# Mutational analysis of a minibinder against an SRPBCC family protein

The target is an SRPBCC family protein from a Chloroflexota bacterium. The site is a largely hydrophobic helical surface, flanked by loops and by several arginines.

Target sequence: MGRRSSCFTPSETATASSTSTDLKTKAPTSSSTWPSTSVARVSYTVTTDVSPQVVWDALTEFGPRRAQLWPDLSPSSFKVLERGETWARVREGTAGLGIWSIERYEWKEPVITATVEEANAAQTGGTWRMEVRPRTGGGSVLTINMDRRAKGIVGHLIHGLFQITNGHFLAGRTRRMLSNLRG

The binder has 69 residues, with two helices joined by an aspartate-rich loop.

Starting design: SDELKKIMKELKAAKKIMGKFAEELKRGADDDDDDDDGDGFTKGEVLRIMTKMLELLAPIVVKMLEKAQ

Computed backbone of the complex, before any changes:
Amino acid sequence: MGRRSSCFTPSETATASSTSTDLKTKAPTSSSTWPSTSVARVSYTVTTDVSPQVVWDALTEFGPRRAQLWPDLSPSSFKVLERGETWARVREGTAGLGIWSIERYEWKEPVITATVEEANAAQTGGTWRMEVRPRTGGGSVLTINMDRRAKGIVGHLIHGLFQITNGHFLAGRTRRMLSNLRG
Amino acid sequence: SDELKKIMKELKAAKKIMGKFAEELKRGADDDDDDDDGDGFTKGEVLRIMTKMLELLAPIVVKMLEKAQ
Repeated sequence: MGRRSSCFTPSETATASSTSTDLKTKAPTSSSTWPSTSVARVSYTVTTDVSPQVVWDALTEFGPRRAQLWPDLSPSSFKVLERGETWARVREGTAGLGIWSIERYEWKEPVITATVEEANAAQTGGTWRMEVRPRTGGGSVLTINMDRRAKGIVGHLIHGLFQITNGHFLAGRTRRMLSNLRG
Repeated sequence: SDELKKIMKELKAAKKIMGKFAEELKRGADDDDDDDDGDGFTKGEVLRIMTKMLELLAPIVVKMLEKAQ
């Protein structure tokens, strides 16, 4: 069953499809639970030729280098509030956009999970989990799961983008961080 | 009201963020790196994503404005 062409005749679909194909993402076309901008629940994978240990060290990097690696993390707003051997509470923000969160990271190799404690665009309790495994043939495979709920207008905008793109936007940003490890 | 002021401030921020999202989505679409595993977006896809986001956001904003009364 065609996802976008089933609503129109073939000629109408051809005329509209230059503007109407609903995204590369798998969006439900008729469900009352069509992706809400209030929730980002996505899973994605990223591959890299960077070794699992180098990736793991970067994911658990909470010194000043963290803001150099993650493209969206503002150095001026990044702060470690508390840390232990396998956990950290951090404030993270994006440059020039006024978006911030306080998150608790907890890790046991090869998994790190962030839980939102307070944020201006996300609800408390939302999660972001990353797992690093060796890739067959060399490098690493990262598996990422997000389950976060929006807060406010900006939150719905952000989480809607994550959900509408079915994690592809997030995957691209993850690849950008990984490219910073190679270079 | 104070609630209306907060909503207007958020709308201003949202407009700025929409512009940045459009740029970031287009940058992915224009990236010629063959390592791209299909997460780049064509110009048509960027337009559809941004339009869909606006469609979904509008009723949320209306509901928030109604609650600010």

All structures and effects described here are computed, and none is measured by experiment. Each variant is made from the best design so far, called the current lead, and compared with it. Mutations always refer to the binder.

## 1. Both helices and the loop

The binding prediction for L25M, D37E, L57K and I60L is a loss. In the second helix, Leu57 rests against target Ile153, His156 and Leu157, whereas lysine retains only His156. Met25 and Leu60 add contacts, but the binder shifts. A charge beside this hydrophobic surface may be responsible, although no mutation is isolated.

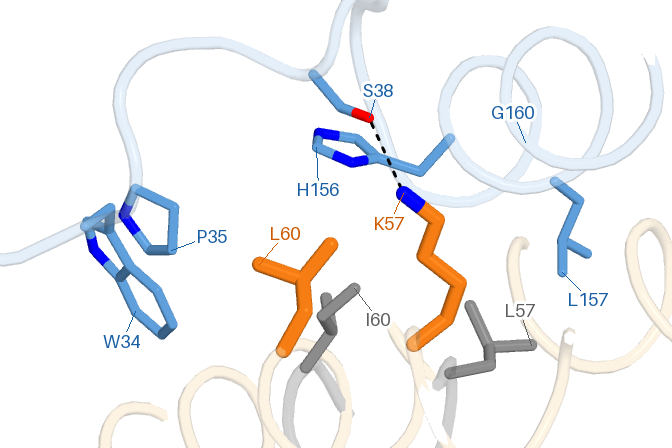
L57K and I60L near target Pro35, His156 and Leu157, with the old binder laid onto the new pose (old side chains gray, new ones orange, target residues blue). Here and below, any dashes link polar atoms that lie close in one sampled model; the text follows the consensus of the predictions, so the two can differ.

## 2. The first helix

Predicted binding after E10D, K20Y, E24K and R27M is on par with the current lead. Tyr20 gains a hydrogen bond to target Asp72, and Met27 removes a like-charge pairing with target Arg176. Conversely, Asp10 loses the hydrogen bond to the target backbone, and Lys24 replaces a salt bridge to target Arg173 with like charges. These effects may cancel.

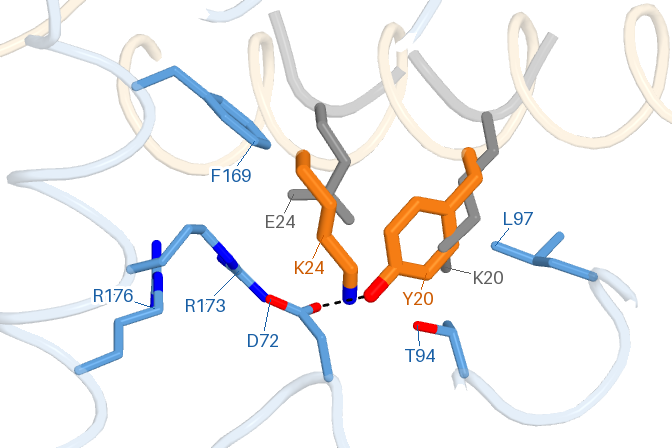
K20Y and E24K near target Asp72, Leu97, Phe169 and Arg173.

## 3. The second helix

R48S with K52Q appears to be a non-event for predicted binding. Position 48 has no steady contact with either side chain. Gln52 meets target Ile164 more fully than lysine does, while binder Leu56 loses that same contact.

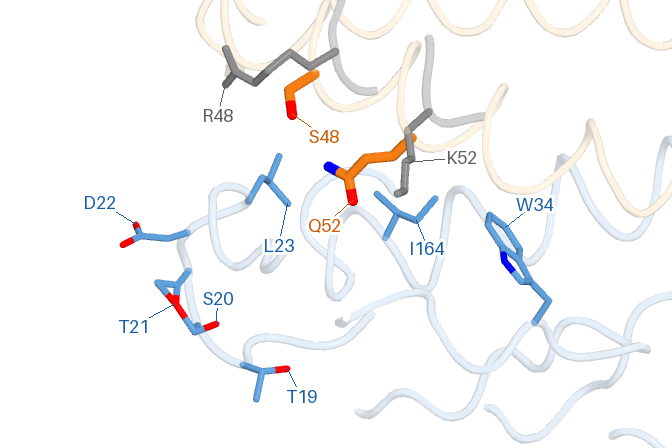
K52Q and R48S with target Trp34, Ile164 and nearby residues.

## 4. Positions 10, 37, 39 and 52

The E10F, D37A, D39E and K52L variant is predicted to bind much less tightly than the current lead. It cannot be placed reliably, so its contacts are unknown. Phenylalanine cannot reproduce the hydrogen bond from Glu10 to the backbone of target Ile153, but Asp10 also loses that bond without an overall penalty.

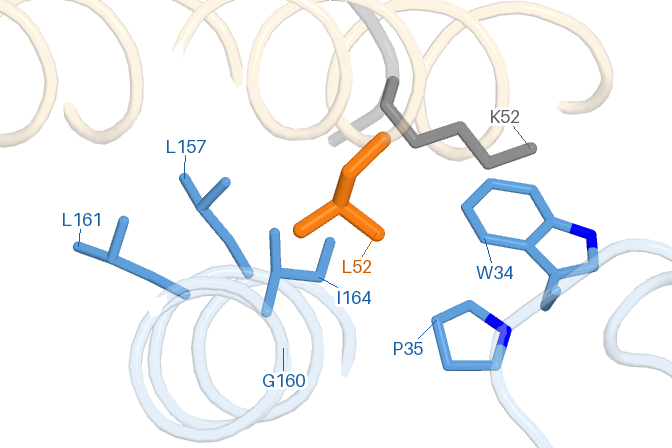
K52L near target Trp34, Leu161 and Ile164.

## 5. Positions 10, 16, 39 and 57

The binding prediction for E10D, K16A, D39G and L57A is essentially no change. The shorter side chains give up hydrogen bonds to the target backbone and the salt bridge from Asp39 to target Arg175, while Ala57 keeps only target Leu157. The binder shifts, and its Phe41 reaches target Phe169. The lost interactions seem dispensable in this setting.

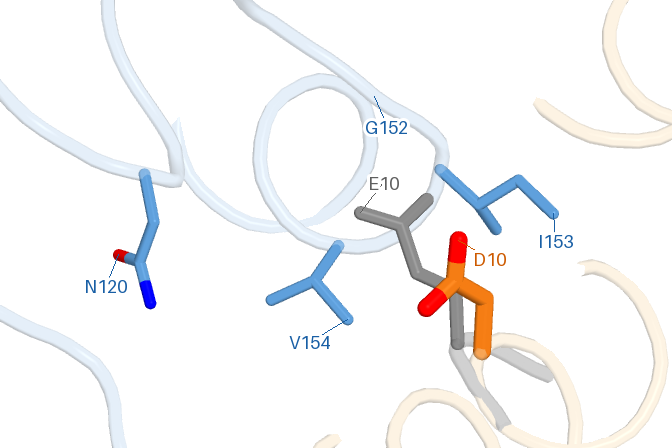
E10D near target Gly152, Ile153 and Val154.

## 6. Positions 21 and 48

Predicted binding after F21M and R48S matches that of the current lead. In a shifted pose, flexible Met21 preserves the phenylalanine's contacts with target Leu157, Ile158 and Leu161 and adds Phe8. This first-helix position therefore seems not to require an aromatic ring.

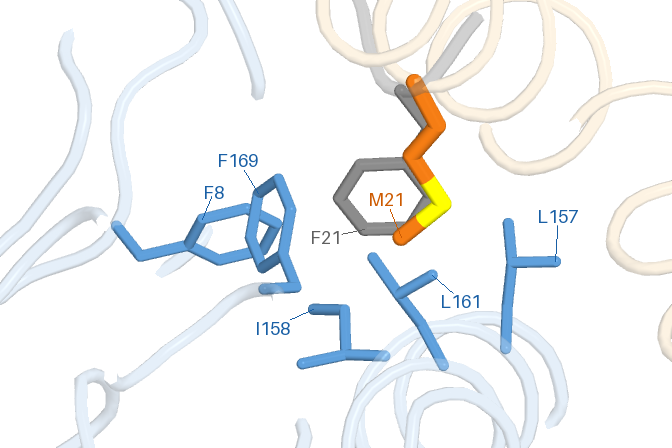
F21M among target Phe8, Leu157, Ile158 and Leu161.

## 7. Positions 18, 25, 37 and 52

Together, M18R, L25K, D37E and K52E amount to a large predicted loss for binding. No reliable pose emerges. In the current lead, Met18 and Leu25 of the first helix cover target Leu157 and Phe169, and placing charges against these nonpolar side chains is plausibly costly.

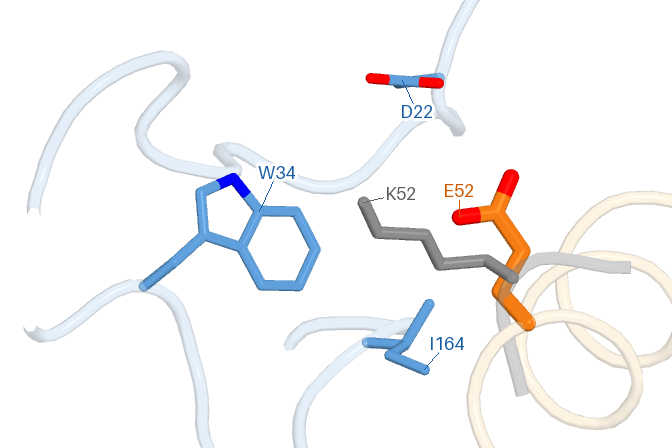
K52E near target Asp22, Trp34 and Ile164, with the variant laid onto the earlier design's pose.

## 8. Positions 20, 53, 60 and 63

The K20S, M53L, I60L and K63E variant is predicted to bind more tightly than the current lead, and it replaces that design. In the second helix, Met53 contacts target Leu157 and Leu161, while branched Leu53 also covers Gly160 and Ile164. Leu60 keeps target His156, Glu63 grazes target Ser36, and Ser20 releases target Leu97. The closer fit at 53 is a plausible cause, but the pose shifts and the mutations are not separated.

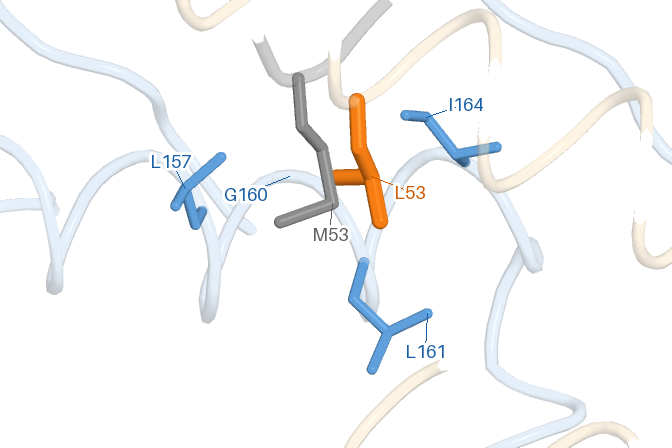
M53L against target Leu157, Gly160, Leu161 and Ile164.

## 9. The loop

The binding prediction for G40E with F41L is a loss. Phe41 spans target Leu23, Thr165, His168 and Phe169, whereas the smaller leucine holds only His168 in a shifted pose. Glu40 just brushes the same histidine. Both reduced coverage and the removal of a flexible glycine could contribute.

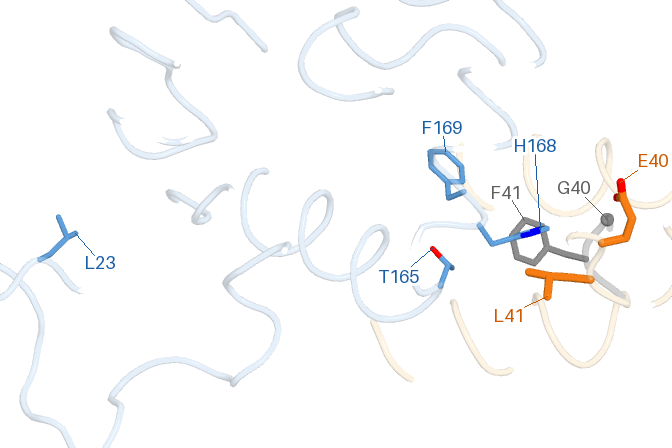
F41L and G40E near target Leu23, Thr165, His168 and Phe169.

## 10. Positions 24, 27, 29 and 63

Predicted binding after E24D, R27Q, A29I and E63Y is worse than that of the current lead. Gln27 gains a hydrogen bond to target Arg176, and Tyr63 gains one to the backbone of target Thr33. However, Asp24 loses the salt bridge to target Arg173 and lies near the like-charged target Asp72, which may outweigh these additions.

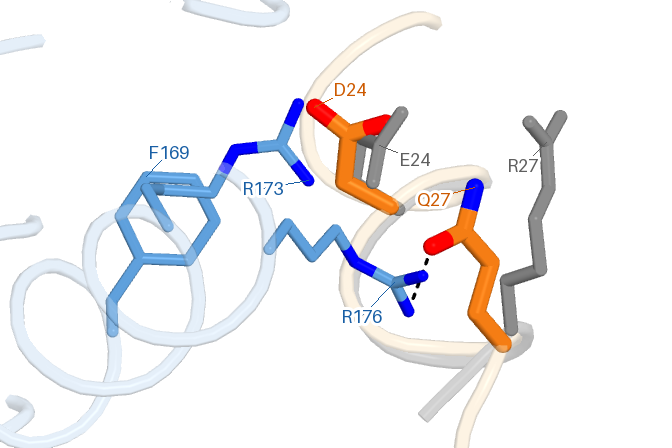
E24D and R27Q near target Phe169, Arg173 and Arg176.

## 11. Positions 21 and 29

F21L with A29G emerges as a predicted gain for binding, and this variant becomes the current lead. Leu21 retains only target Leu161, and loop position 29 still makes no steady contact. Elsewhere, binder Glu10 gains a hydrogen bond to the backbone of target Val154, and binder Leu11 regains target Ile153. A smaller side chain or a freer loop may let the first helix settle better.

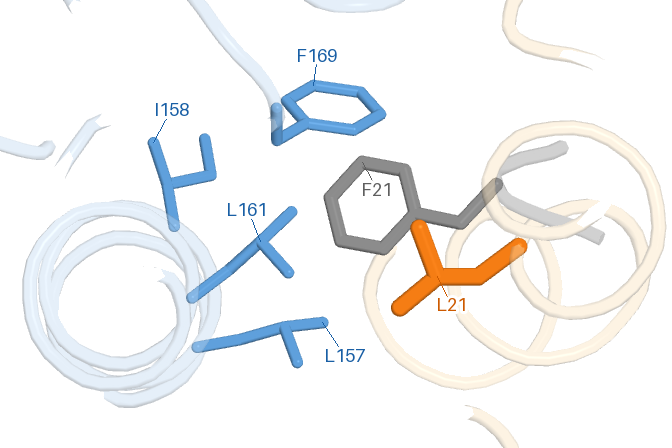
F21L near target Leu157, Ile158, Leu161 and Phe169.

## 12. Positions 25, 48, 60 and 64

The L25Y, R48Y, L60H and M64V variant is expected to bind far less tightly than the current lead. Its placement is too uncertain to assign contacts. Leu60 and Met64 of the second helix normally lie against target Ile153, which a polar histidine and a short valine may cover poorly.

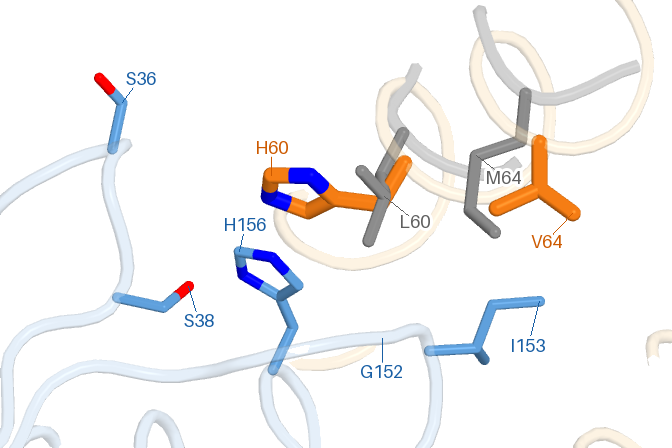
L60H and M64V near target Ile153 and His156.

## 13. Positions 13, 21, 40 and 53

The binding prediction for A13W, L21F, G40A and L53Q is a loss. Trp13 makes extensive new contacts around target Leu97 and Ile99, and Phe21 recovers target Leu157 and Ile158. However, the pose shifts and Gln53 loses target Gly160 and Leu161. Its polar amide probably suits this hydrophobic surface poorly, though the other mutations may contribute.

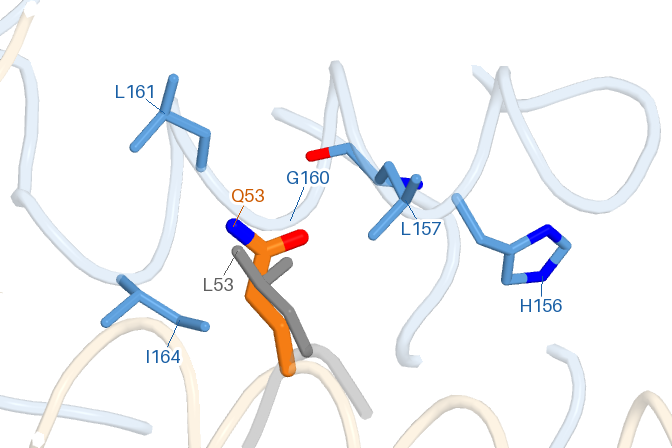
L53Q near target Leu157, Gly160, Leu161 and Ile164.

## 14. Positions 14 and 39

Predicted binding after A14G and D39E is far worse than that of the current lead. Both positions keep their contacts, Gly14 lightly near target Ile153 and Glu39 against target Gly172. Binder Glu10, however, loses target Gly152 and its hydrogen bond to Val154. Glycine may loosen the first helix, but the contacts do not explain so large a loss.

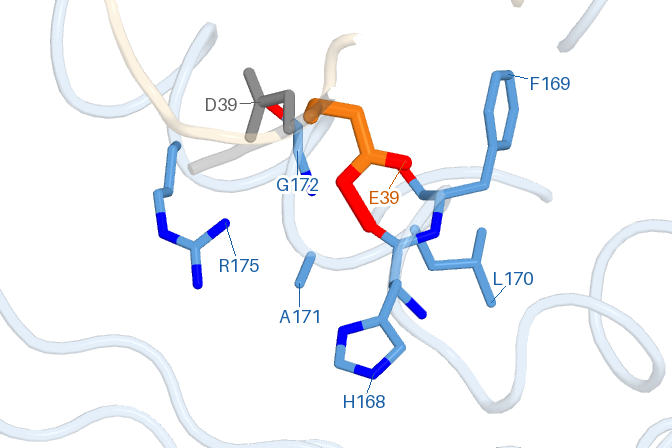
D39E near target His168, Gly172 and Arg175.

## 15. Positions 24, 25, 32 and 60

E24Q, L25V, D32L and L60F together represent a large predicted loss for binding. Val25 keeps target Phe169, Gln24 only grazes the target, and Leu32 makes no steady contact. Phe60 extends beyond target Ile153 and His156 to Ser36 and Gly152. The pose shifts, perhaps to accommodate the ring, but the cause remains uncertain.

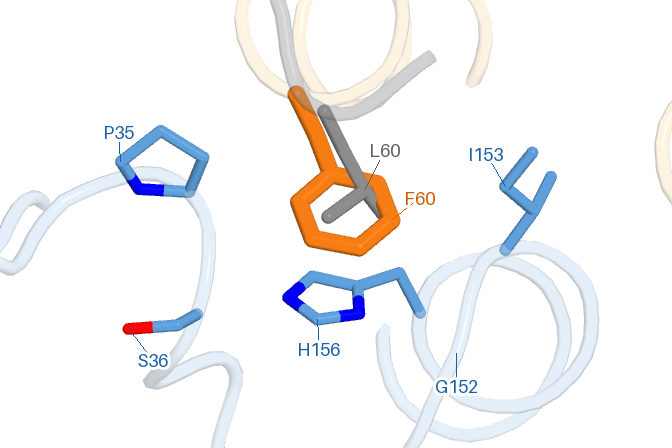
L60F among target Ser36, Gly152, Ile153 and His156.

## 16. Positions 13, 14, 30 and 38

The A13S, A14G, D30K and G38P variant may well bind less tightly than the current lead, according to the prediction. In the loop, Pro38 loses the glycine's backbone hydrogen bond to target Arg175. As in the earlier A14G variant, binder Glu10 loses its bond to target Val154, consistent with a disturbed first helix.

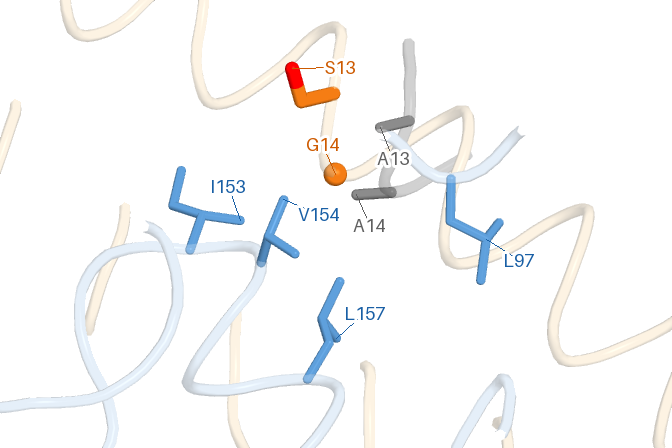
A14G and A13S near target Leu97, Ile153, Val154 and Leu157.

## 17. Positions 40 and 64

The binding prediction for G40E with M64K is a loss. Lys64 still contacts target Ile153 but brings a charge to a nonpolar partner, and binder Glu10 loses its hydrogen bond to target Val154. Glu40 makes no steady contact, yet it also occurs in an earlier weaker variant, so either mutation could be responsible.

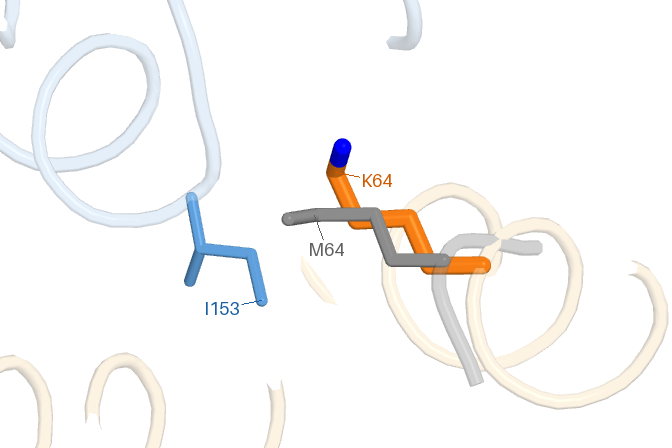
M64K beside target Ile153.

## 18. Positions 10, 52, 56 and 60

Predicted binding after E10I, K52A, L56F and L60E is much worse than that of the current lead. The model finds no dependable pose. Ile10 cannot form the glutamate's hydrogen bonds to the target backbone, and Glu60 puts a charge where leucine covers target Ile153 and His156. Either could contribute, as could the added bulk at 56.

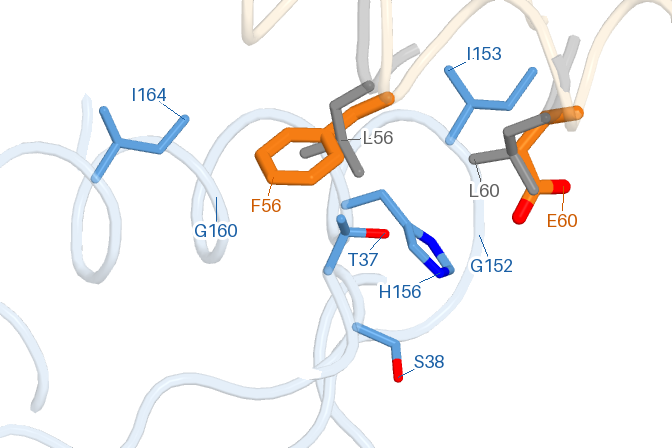
L56F and L60E near target Ile153, His156, Gly160 and Ile164.

## What the predictions favor

The best design is variant 11, which carries K20S, F21L, A29G, M53L, I60L and K63E. It has a confidently modelled interface and is predicted to bind far better than the starting design.

Final design: SDELKKIMKELKAAKKIMGSLAEELKRGGDDDDDDDDGDGFTKGEVLRIMTKLLELLAPLVVEMLEKAQ

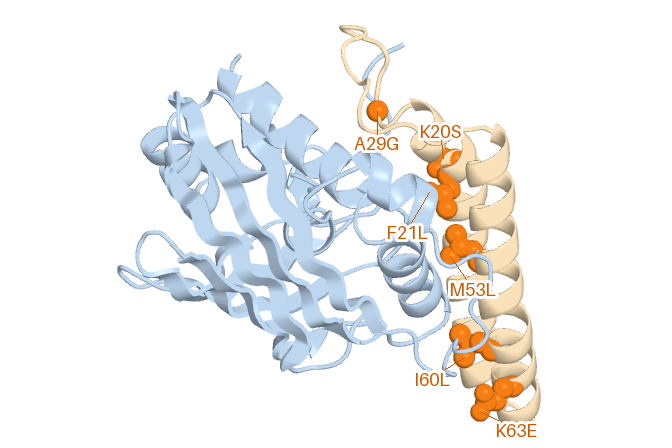
The final complex, with the target pale blue, the binder pale orange and side chains that differ from the start as orange spheres.

The predictions favor medium-sized hydrophobic side chains along the target's helical surface. Binder Ile17, Met18, Leu21, Ile49, Leu53 and Leu57 cover target Leu157, Leu161 and Ile164, while binder Leu11, Leu60, Val61 and Met64 surround target Ile153. Binder Leu25 meets target Phe169, and the ring of binder Phe41 covers target Thr165 and His168. Binder Glu10 supplies hydrogen bonds to the target backbone, although aspartate is tolerated in the starting background.

Since every variant combines mutations, the cautions are inferences. The predictions disfavor charged or polar side chains at binder positions 18, 25, 53, 57, 60 and 64, and an aromatic ring at 60. They also favor keeping Ala14 in the first helix, keeping Gly38 and Gly40 in the loop, and avoiding glutamate at 39. Extra peripheral contacts do not reliably improve predicted binding, and a well-seated hydrophobic core appears to matter more.